Q: The target is the CheW-like domain-containing protein from Cyanophyceae, possibly shown here as a single domain. Target sequence: MATGSLRATEYFHVELPRGVNVAIPLDQTAEVLSLQARDICLIPGVSPALLGISNQRGRLLWMLDLLQLLGLNHPSGQTTNERLTALVVREATPQQPRQFACIVSRLRGIMSVLPDQLQPVPKRLQREVRQYLAGFVQMERLPILLLNIEAIFQAVARSPLSSSALSL
The starting binder is a nanobody, its residues numbered straight along the chain. Starting sequence: EVQLVESGGGQVETGGSLRLSCQASGSLANAALEAWFRQRPGKEREFVATIVTEDGSTTYGSSVKGRFTISRDNAKSTVYLQMNSLKPEDTAVYYCYAIAIGVSSWGQGTQVTVSS

Backbone model:
Amino acid sequence: MATGSLRATEYFHVELPRGVNVAIPLDQTAEVLSLQARDICLIPGVSPALLGISNQRGRLLWMLDLLQLLGLNHPSGQTTNERLTALVVREATPQQPRQFACIVSRLRGIMSVLPDQLQPVPKRLQREVRQYLAGFVQMERLPILLLNIEAIFQAVARSPLSSSALSL
Amino acid sequence: EVQLVESGGGQVETGGSLRLSCQASGSLANAALEAWFRQRPGKEREFVATIVTEDGSTTYGSSVKGRFTISRDNAKSTVYLQMNSLKPEDTAVYYCYAIAIGVSSWGQGTQVTVSS
Repeated sequence: MATGSLRATEYFHVELPRGVNVAIPLDQTAEVLSLQARDICLIPGVSPALLGISNQRGRLLWMLDLLQLLGLNHPSGQTTNERLTALVVREATPQQPRQFACIVSRLRGIMSVLPDQLQPVPKRLQREVRQYLAGFVQMERLPILLLNIEAIFQAVARSPLSSSALSL
Repeated sequence: EVQLVESGGGQVETGGSLRLSCQASGSLANAALEAWFRQRPGKEREFVATIVTEDGSTTYGSSVKGRFTISRDNAKSTVYLQMNSLKPEDTAVYYCYAIAIGVSSWGQGTQVTVSS
């Protein structure tokens, strides 16, 4: 570990349904949303991981289910009147970055990850899942999956309908 | 207008204590999460502490754990950083960060100087 300038990278730590913990680079997080499931407009023919579109203060925003994207089982007991929390995530590109909102169960905080804490993605995971991960860390018995946000944007953009004019 | 305003910085001797405050206004008054970061001269900004509004949970950077405490007064929309057992290495500009519905923002920073 180098001492001084670039010791750690900061992540926004969130919990997904079923207790799955993930981390998103802090510099790629923009804001929190609070909405109800009924506020999400379903769009036929898109990936199951794309829940639909929400109107957020005049902006149309795709709502993403990270558990579905990662191939992890989704809870079956969904309620439509439950208040949802989402985290808005943006591309790293410098101009007009695209954004998605990711449904989360809880905000857990900010965490710093030192290079020697980062473990490579386990090879026994399916290839589809591994592509969306930059690695993982173990914090006090809690495995936290570090997301590869750029890979997620690329995968969603390859869907014929998700890259349409509705993605703004 | 949405703002985060830090205060409470200053000069203190090694082993001393300071309490920083961060006052939030506008949509940041009901932040979902607040944090403190610091930047030493010539170095990149580093994480110090964070608090989650919903459950009050906290986490700390390894260099400050056990010496610093983050807390919040929800009625005043103010987050605090109690800094004890200060060391010269704690000399930095301390910044408040918050994320809320529709916005995230950084404060202007407050200088903390720990003298030998």
Structures and outcomes alike are computed here: each shift in binding is a prediction, not a measurement. Could I trouble you to assess whether glycine in place of Ala32 turns this binder into a better or a worse binder?

A: A worse binder, by prediction, so the starting design stays the current lead. Ala32 sits in CDR1 and makes only light contact with the target's Val32 and Leu107. In the mutant, Gly32 keeps a light touch on Leu107 and loses the one on Val32. Glycine has no side chain beyond a hydrogen, so the likely cost is a small piece of nonpolar surface.

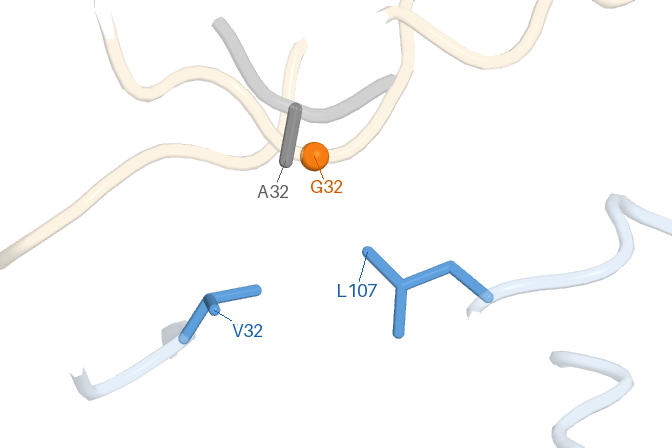
Glycine in place of the binder's Ala32, with the old side chain in gray, the new one in orange and the target's Val32 and Leu107 in blue. The close-ups each come from a single predicted structure, whose polar contacts are dashed; a bond that most other predictions lack is treated as absent in the text.

Q: Next, a double mutant of that lead: serine in place of Thr59 and arginine in place of Ser104. Better binder, worse binder, or equivalent?

A: Better binder, as predicted, and it becomes the current lead. Residue 59, in CDR2, lightly touches the target's Ile110 before and after. The contacts change more at residue 104, in CDR3. Ser104 uses its side chain to hydrogen-bond the backbone of the target's Ala30; Arg104 reaches the backbone of Thr29 instead and lies against Ala30. There are marks against it too: Arg104 comes near the target's Arg90, which has the same charge, and the binder's Ala100 loses its backbone hydrogen bond with the target's Val32. Arginine's longer reach may help, but the edits arrive together, so neither can be given the credit.

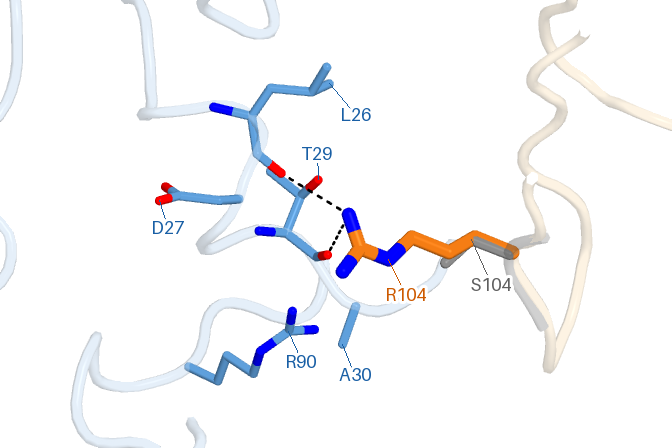
Arginine in place of the binder's Ser104, with the target's Leu26, Asp27, Thr29, Ala30 and Arg90.

Q: On the new lead, would methionine in place of Ala32 together with phenylalanine in place of Leu33 likely compromise the hold of the binder on the target?

A: Yes, likely compromising it, and by a large margin in the prediction; the lead is unchanged. Both residues are in CDR1. Met32 gains fuller contact with the target's Leu107, and Phe33 still meets Phe12, Gly109 and Ile110, as Leu33 does. The losses are elsewhere: the binder's Thr50 gives up Gly109 and Ile110, and its Ile99 gives up Glu31. Two larger side chains side by side may push neighboring parts of the binder out of place, though the pair can't be split into separate effects.

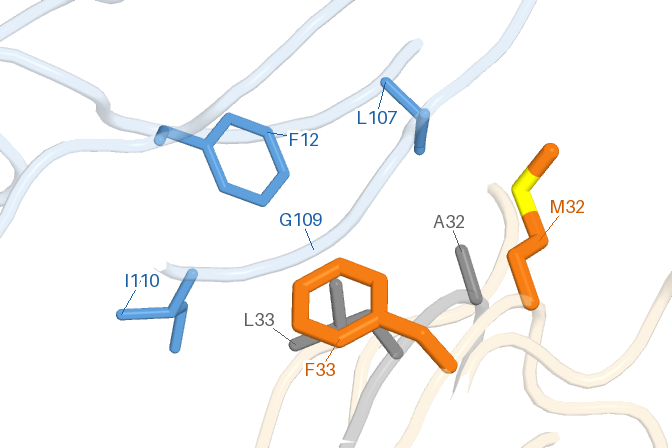
Phenylalanine in place of the binder's Leu33 and methionine in place of Ala32, with the target's Phe12, Leu107, Gly109 and Ile110.

Q: Does the mutant with asparagine in place of Tyr97 represent an improvement in binding to the target?

A: No, a large predicted regression, and the lead stands. Tyr97 belongs to CDR3 and rests on the target's Ile110. The model gives no trustworthy placement for the asparagine mutant, so its new contacts can't be read. Asparagine is smaller and polar and has no aromatic ring, which makes it a poor substitute beside a nonpolar isoleucine.

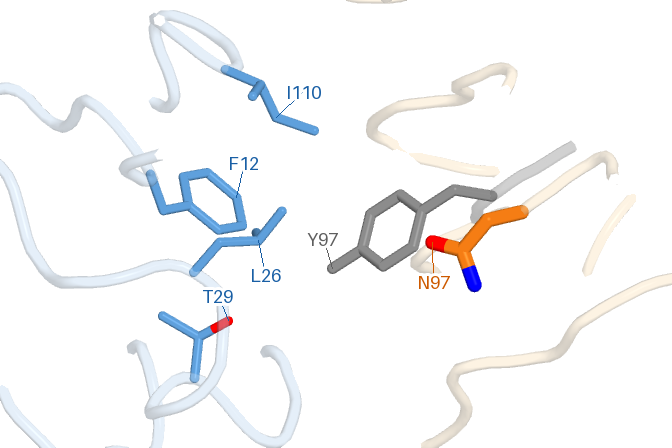
Asparagine in place of the binder's Tyr97, with the target's Phe12, Leu26, Thr29 and Ile110.

Q: Then take isoleucine in place of the same Tyr97. Rate it: helps, hurts, or neutral?

A: Hurts, with a large predicted loss; the lead remains as it was. Again the binding pose is too uncertain to show what replaces the contact with the target's Ile110. Isoleucine is nonpolar, so greasiness alone doesn't seem to be enough here. What it shares with asparagine is the missing aromatic ring, and that is the likelier reason.

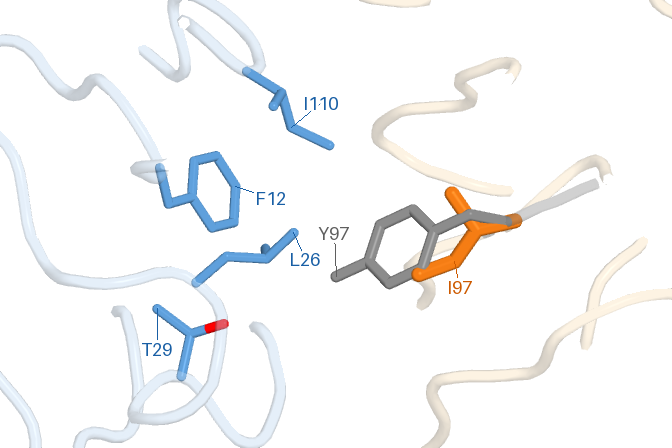
Isoleucine in place of the binder's Tyr97, with the target's Phe12, Leu26, Thr29 and Ile110.

Q: I was wondering whether you might tell me if leucine in place of Ala35 makes this binder a weaker binder of the target.

A: Yes, a much weaker binder in the prediction, so the lead is kept. Ala35, in CDR1, has only a slight contact with the target's Ile110. The leucine mutant has no dependable modelled pose, so the contacts can't explain the loss. Leucine is considerably bulkier than alanine, and there may be no room for it.

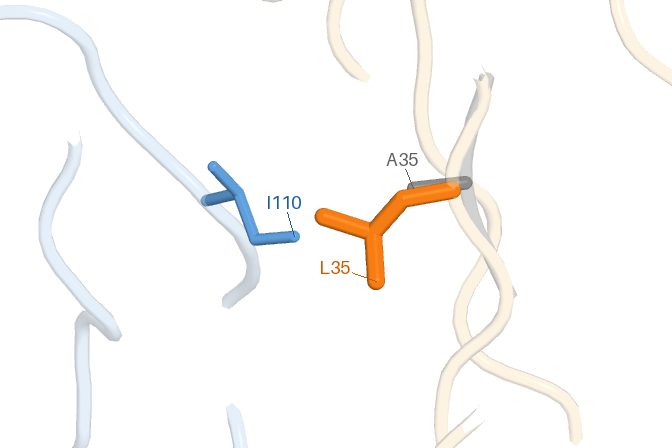
Leucine in place of the binder's Ala35, laid onto the earlier design's pose, with the target's Ile110.

Q: Now a CDR3 edit on the same lead, tyrosine in place of Ala100. A better or a worse binder?

A: A far worse binder, the prediction says, and the lead doesn't change. Ala100 lies lightly against the target's Glu31 and Val32. Tyr100, despite its size, keeps only a light touch on Val32, and the neighboring Arg104 loses its contact with the target's Ala30. The large ring probably finds no place of its own and disturbs the loop around it.

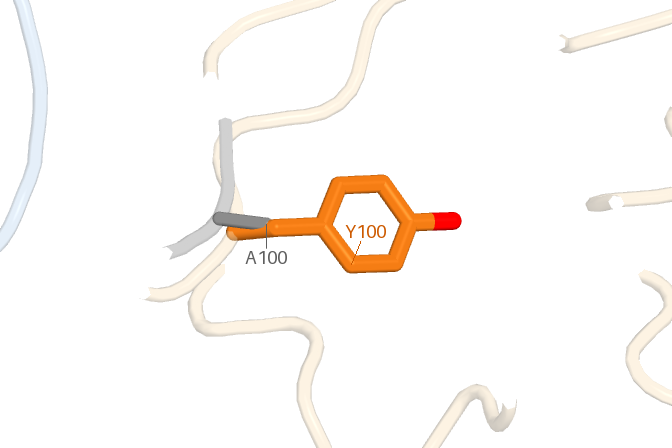
Tyrosine in place of the binder's Ala100, with no target residue close enough to be drawn.

Q: Evaluate tyrosine in place of Arg104, the residue that came in with the earlier double mutant: better binder, worse binder, or equivalent?

A: Worse binder, and by a wide predicted margin; the lead holds. Arg104 hydrogen-bonds the backbone of the target's Thr29, lies against Ala30 and sits near the like-charged Arg90. Tyr104 keeps Ala30 and gains a hydrogen bond to Arg90, but the one to Thr29 is gone. On paper that is close to an even trade, so the contacts don't explain so large a drop.

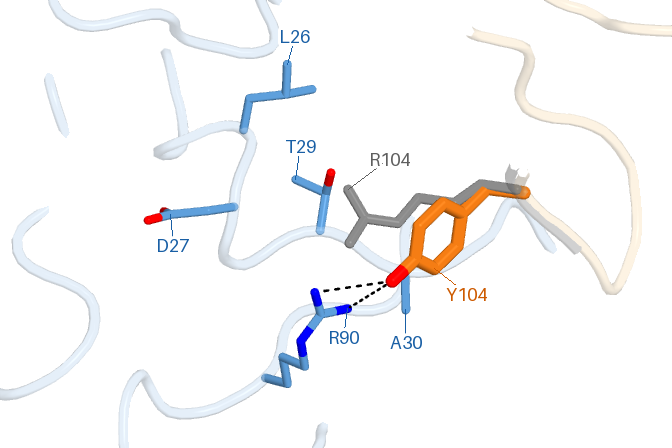
Tyrosine in place of the binder's Arg104, with the target's Leu26, Asp27, Thr29, Ala30 and Arg90.

Q: Would glycine in place of Val103, also in CDR3, likely compromise the hold of the binder on the target?

A: Unlikely; the hold is predicted to tighten, and this mutant becomes the current lead. Val103 only grazes the target's Glu31, and Gly103 grazes Ala30 and Glu31. The larger changes are around it. Ala100 regains its backbone hydrogen bond with the target's Val32, Ala32 now rests on Val32, and Val52 on Leu107. In exchange, Ile101 loses side-chain contact with Val32 and Leu33, and Gly102 loses a backbone hydrogen bond with Val32. Glycine is the most flexible residue, so it may let the loop settle differently.

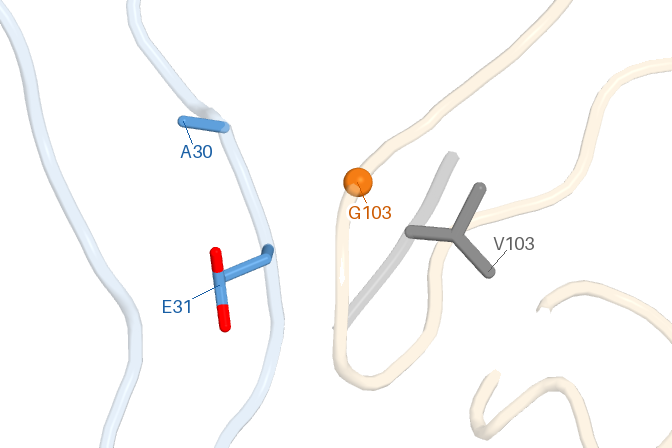
Glycine in place of the binder's Val103, with the target's Ala30 and Glu31.

Q: Back to Tyr97, now on this new lead. Does threonine in its place represent an improvement in binding to the target?

A: No, a large predicted regression, and the lead is retained. In this lead Tyr97 covers both Leu26 and Ile110 of the target; Thr97 holds no steady contact with it at all. Other contacts go as well: Ala32 with Val32, Thr50 with Gly109, and the backbone hydrogen bond from the binder's Phe47 to the target's Glu10. Arg104 picks up Leu26, which evidently doesn't make up for it. Threonine is small and lacks a ring, so it probably can't fill the space tyrosine covers.

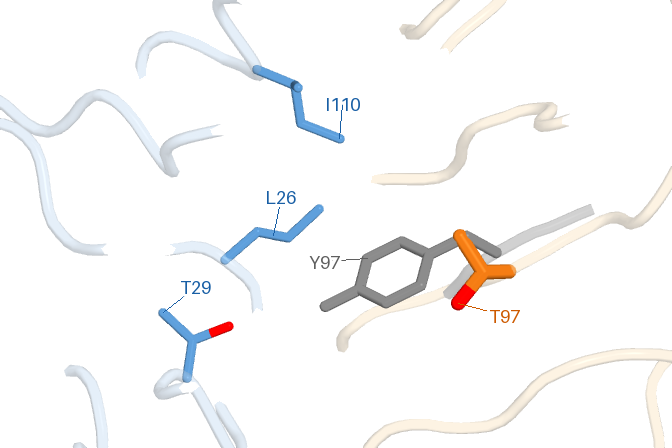
Threonine in place of the binder's Tyr97, with the target's Leu26, Thr29 and Ile110.

Q: Rate this double mutant of the lead: tyrosine in place of Asp55 and valine in place of Ala100. Helps, hurts, or neutral?

A: Hurts, and the predicted loss is large; the lead stays put. Asp55, in CDR2, forms a salt bridge with the target's Arg106. Tyr55 still lies against that arginine but has no negative charge to pair with it. In CDR3, Val100 loses the backbone hydrogen bond with the target's Val32. Ile101 loses one to Val32 too, and Arg104 lets go of Asp27. The lost charge pairing is a plausible part of the cost, but the two edits can't be told apart here.

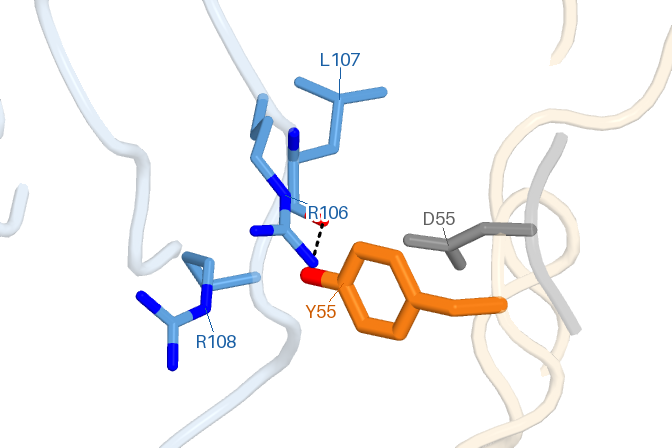
Tyrosine in place of the binder's Asp55, with the target's Arg106, Leu107 and Arg108.

Q: What about glycine in place of Ala100, on its own? Might you tell me if that makes this binder a weaker binder of the target?

A: Not weaker; stronger, in fact, according to the prediction, and it becomes the current lead. The listed contact is the same before and after: a backbone hydrogen bond between residue 100 and the target's Val32. The gain therefore doesn't show in the contacts. Glycine is smaller still than alanine, so a tight fit at this point is a reasonable guess.

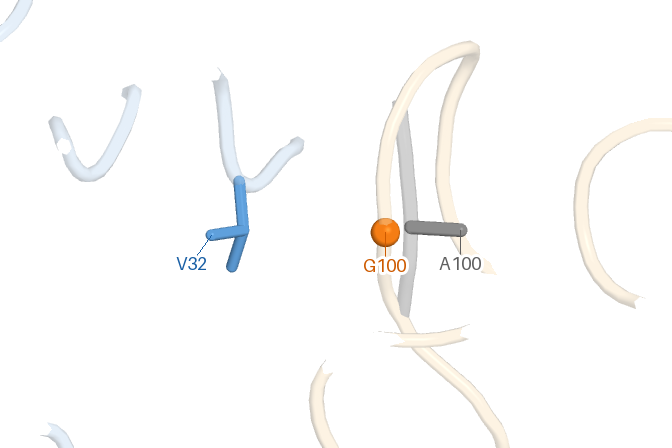
Glycine in place of the binder's Ala100, with the target's Val32.

Q: On that lead, does glutamate in place of Asp55 turn this binder into a better or a worse binder?

A: Neither; it is predicted to stay comparable, so the lead is not replaced. Asp55 and Glu55 both form the salt bridge with the target's Arg106. Glutamate is slightly longer but carries the same negative charge, which is probably what matters most here.

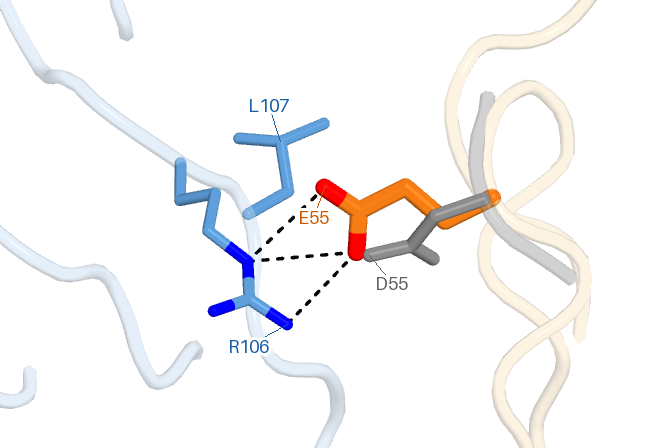
Glutamate in place of the binder's Asp55, with the target's Arg106 and Leu107.

Q: Evaluate valine in place of Ile101, in CDR3: better binder, worse binder, or equivalent?

A: Equivalent, as predicted, and the lead carries on unchanged. Either residue pairs with the target's Val32 through a hydrogen bond between backbones. Valine is only slightly smaller than isoleucine and just as nonpolar, so little is likely to change.

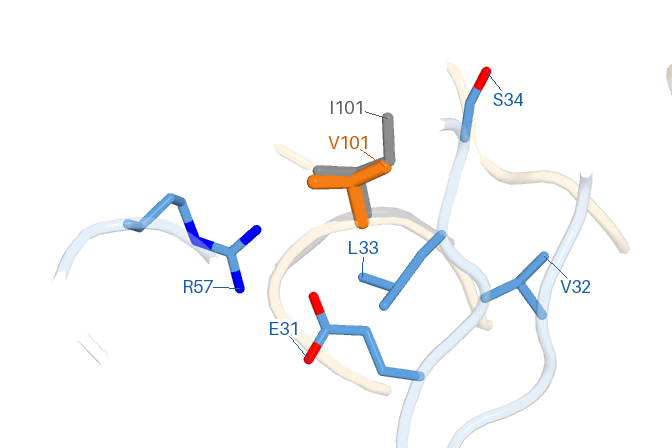
Valine in place of the binder's Ile101, with the target's Glu31, Val32, Leu33, Ser34 and Arg57.

Q: And glutamate in place of Ile101 together with serine in place of Arg104: would that likely compromise the hold of the binder on the target?

A: Unlikely; the hold is predicted to stay about the same, and the lead is kept. Glu101 retains the backbone hydrogen bond with the target's Val32 and adds contact with Leu33. Arg104 in this lead has side-chain hydrogen bonds to the backbone of Leu26, Asp27 and Thr29, with Arg90 still close by. Ser104 gives those up for a single backbone-to-backbone hydrogen bond with Ala30. Losing the nearby like charge may offset some of that, but the pair hides what each edit does alone.

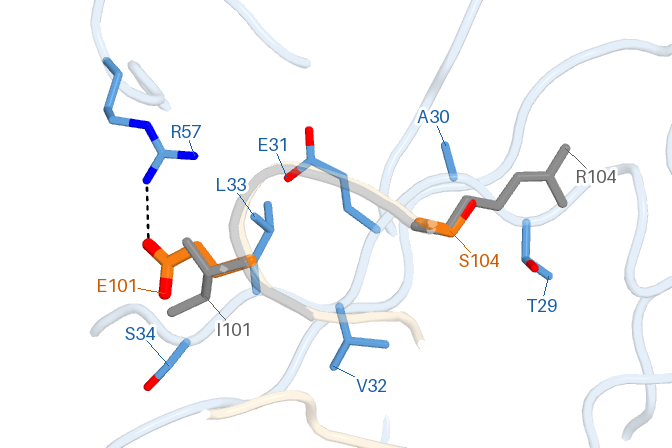
Glutamate in place of the binder's Ile101 and serine in place of Arg104, with the target's Thr29, Ala30, Glu31, Val32, Leu33, Ser34 and Arg57.

Q: Which design stands at the end, and how does it compare with the start?

A: The best is the mutant that took glycine in place of Ala100. It also carries Ser59, Arg104 and Gly103, and it is predicted to bind far better than the starting design. Final sequence: EVQLVESGGGQVETGGSLRLSCQASGSLANAALEAWFRQRPGKEREFVATIVTEDGSTSYGSSVKGRFTISRDNAKSTVYLQMNSLKPEDTAVYYCYAIGIGGRSWGQGTQVTVSS

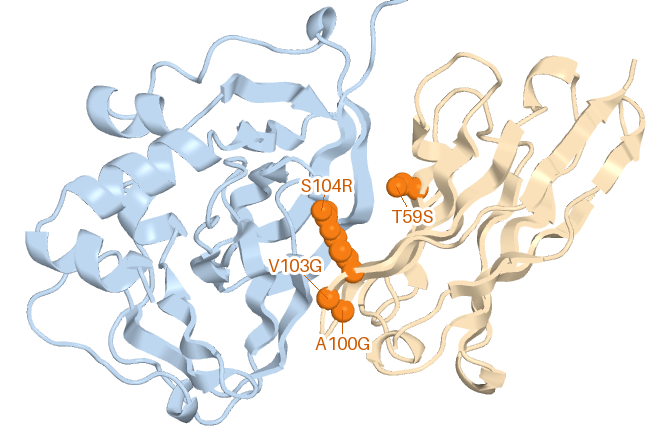
The whole final complex, with the target in pale blue, the binder in pale orange and the side chains that differ from the start as orange spheres.

Q: So what does this target want from a binder?

A: The predictions favor a nonpolar center, with charge pairing and backbone hydrogen bonds around it. Around the target's Phe12, Leu26, Gly109 and Ile110, the final design places Leu33, Phe37, Phe47, Thr50 and Tyr97. Of these, Tyr97 is the best tested: asparagine, isoleucine and threonine each bring a large predicted loss, so an aromatic side chain looks needed, though no other aromatic is tried.

Small residues are favored at several points. At position 100 glycine is predicted to beat alanine, while tyrosine does badly; valine also fails there, but only alongside the loss of Asp55. Glycine is favored at 103. Ala35 should not become leucine, and Ala32 seems better than glycine. Methionine at 32 is tested only with phenylalanine at 33, so that warning covers the pair.

At position 55 the target's Arg106 calls for a negative charge. Aspartate and glutamate are predicted to do equally well, and tyrosine, tested only with Val100, is best avoided. The final design also pairs Glu44 with the target's Arg7, a contact no edit tests.

Along the target's Glu31 and Val32, the CDR3 backbone does much of the work, which may be why position 101 tolerates valine and, in a pair, glutamate. Position 104 is less settled. Arginine arrives in a winning pair, serine holds level in another, and tyrosine alone is predicted to be much worse, so arginine is a reasonable choice, not a proven requirement.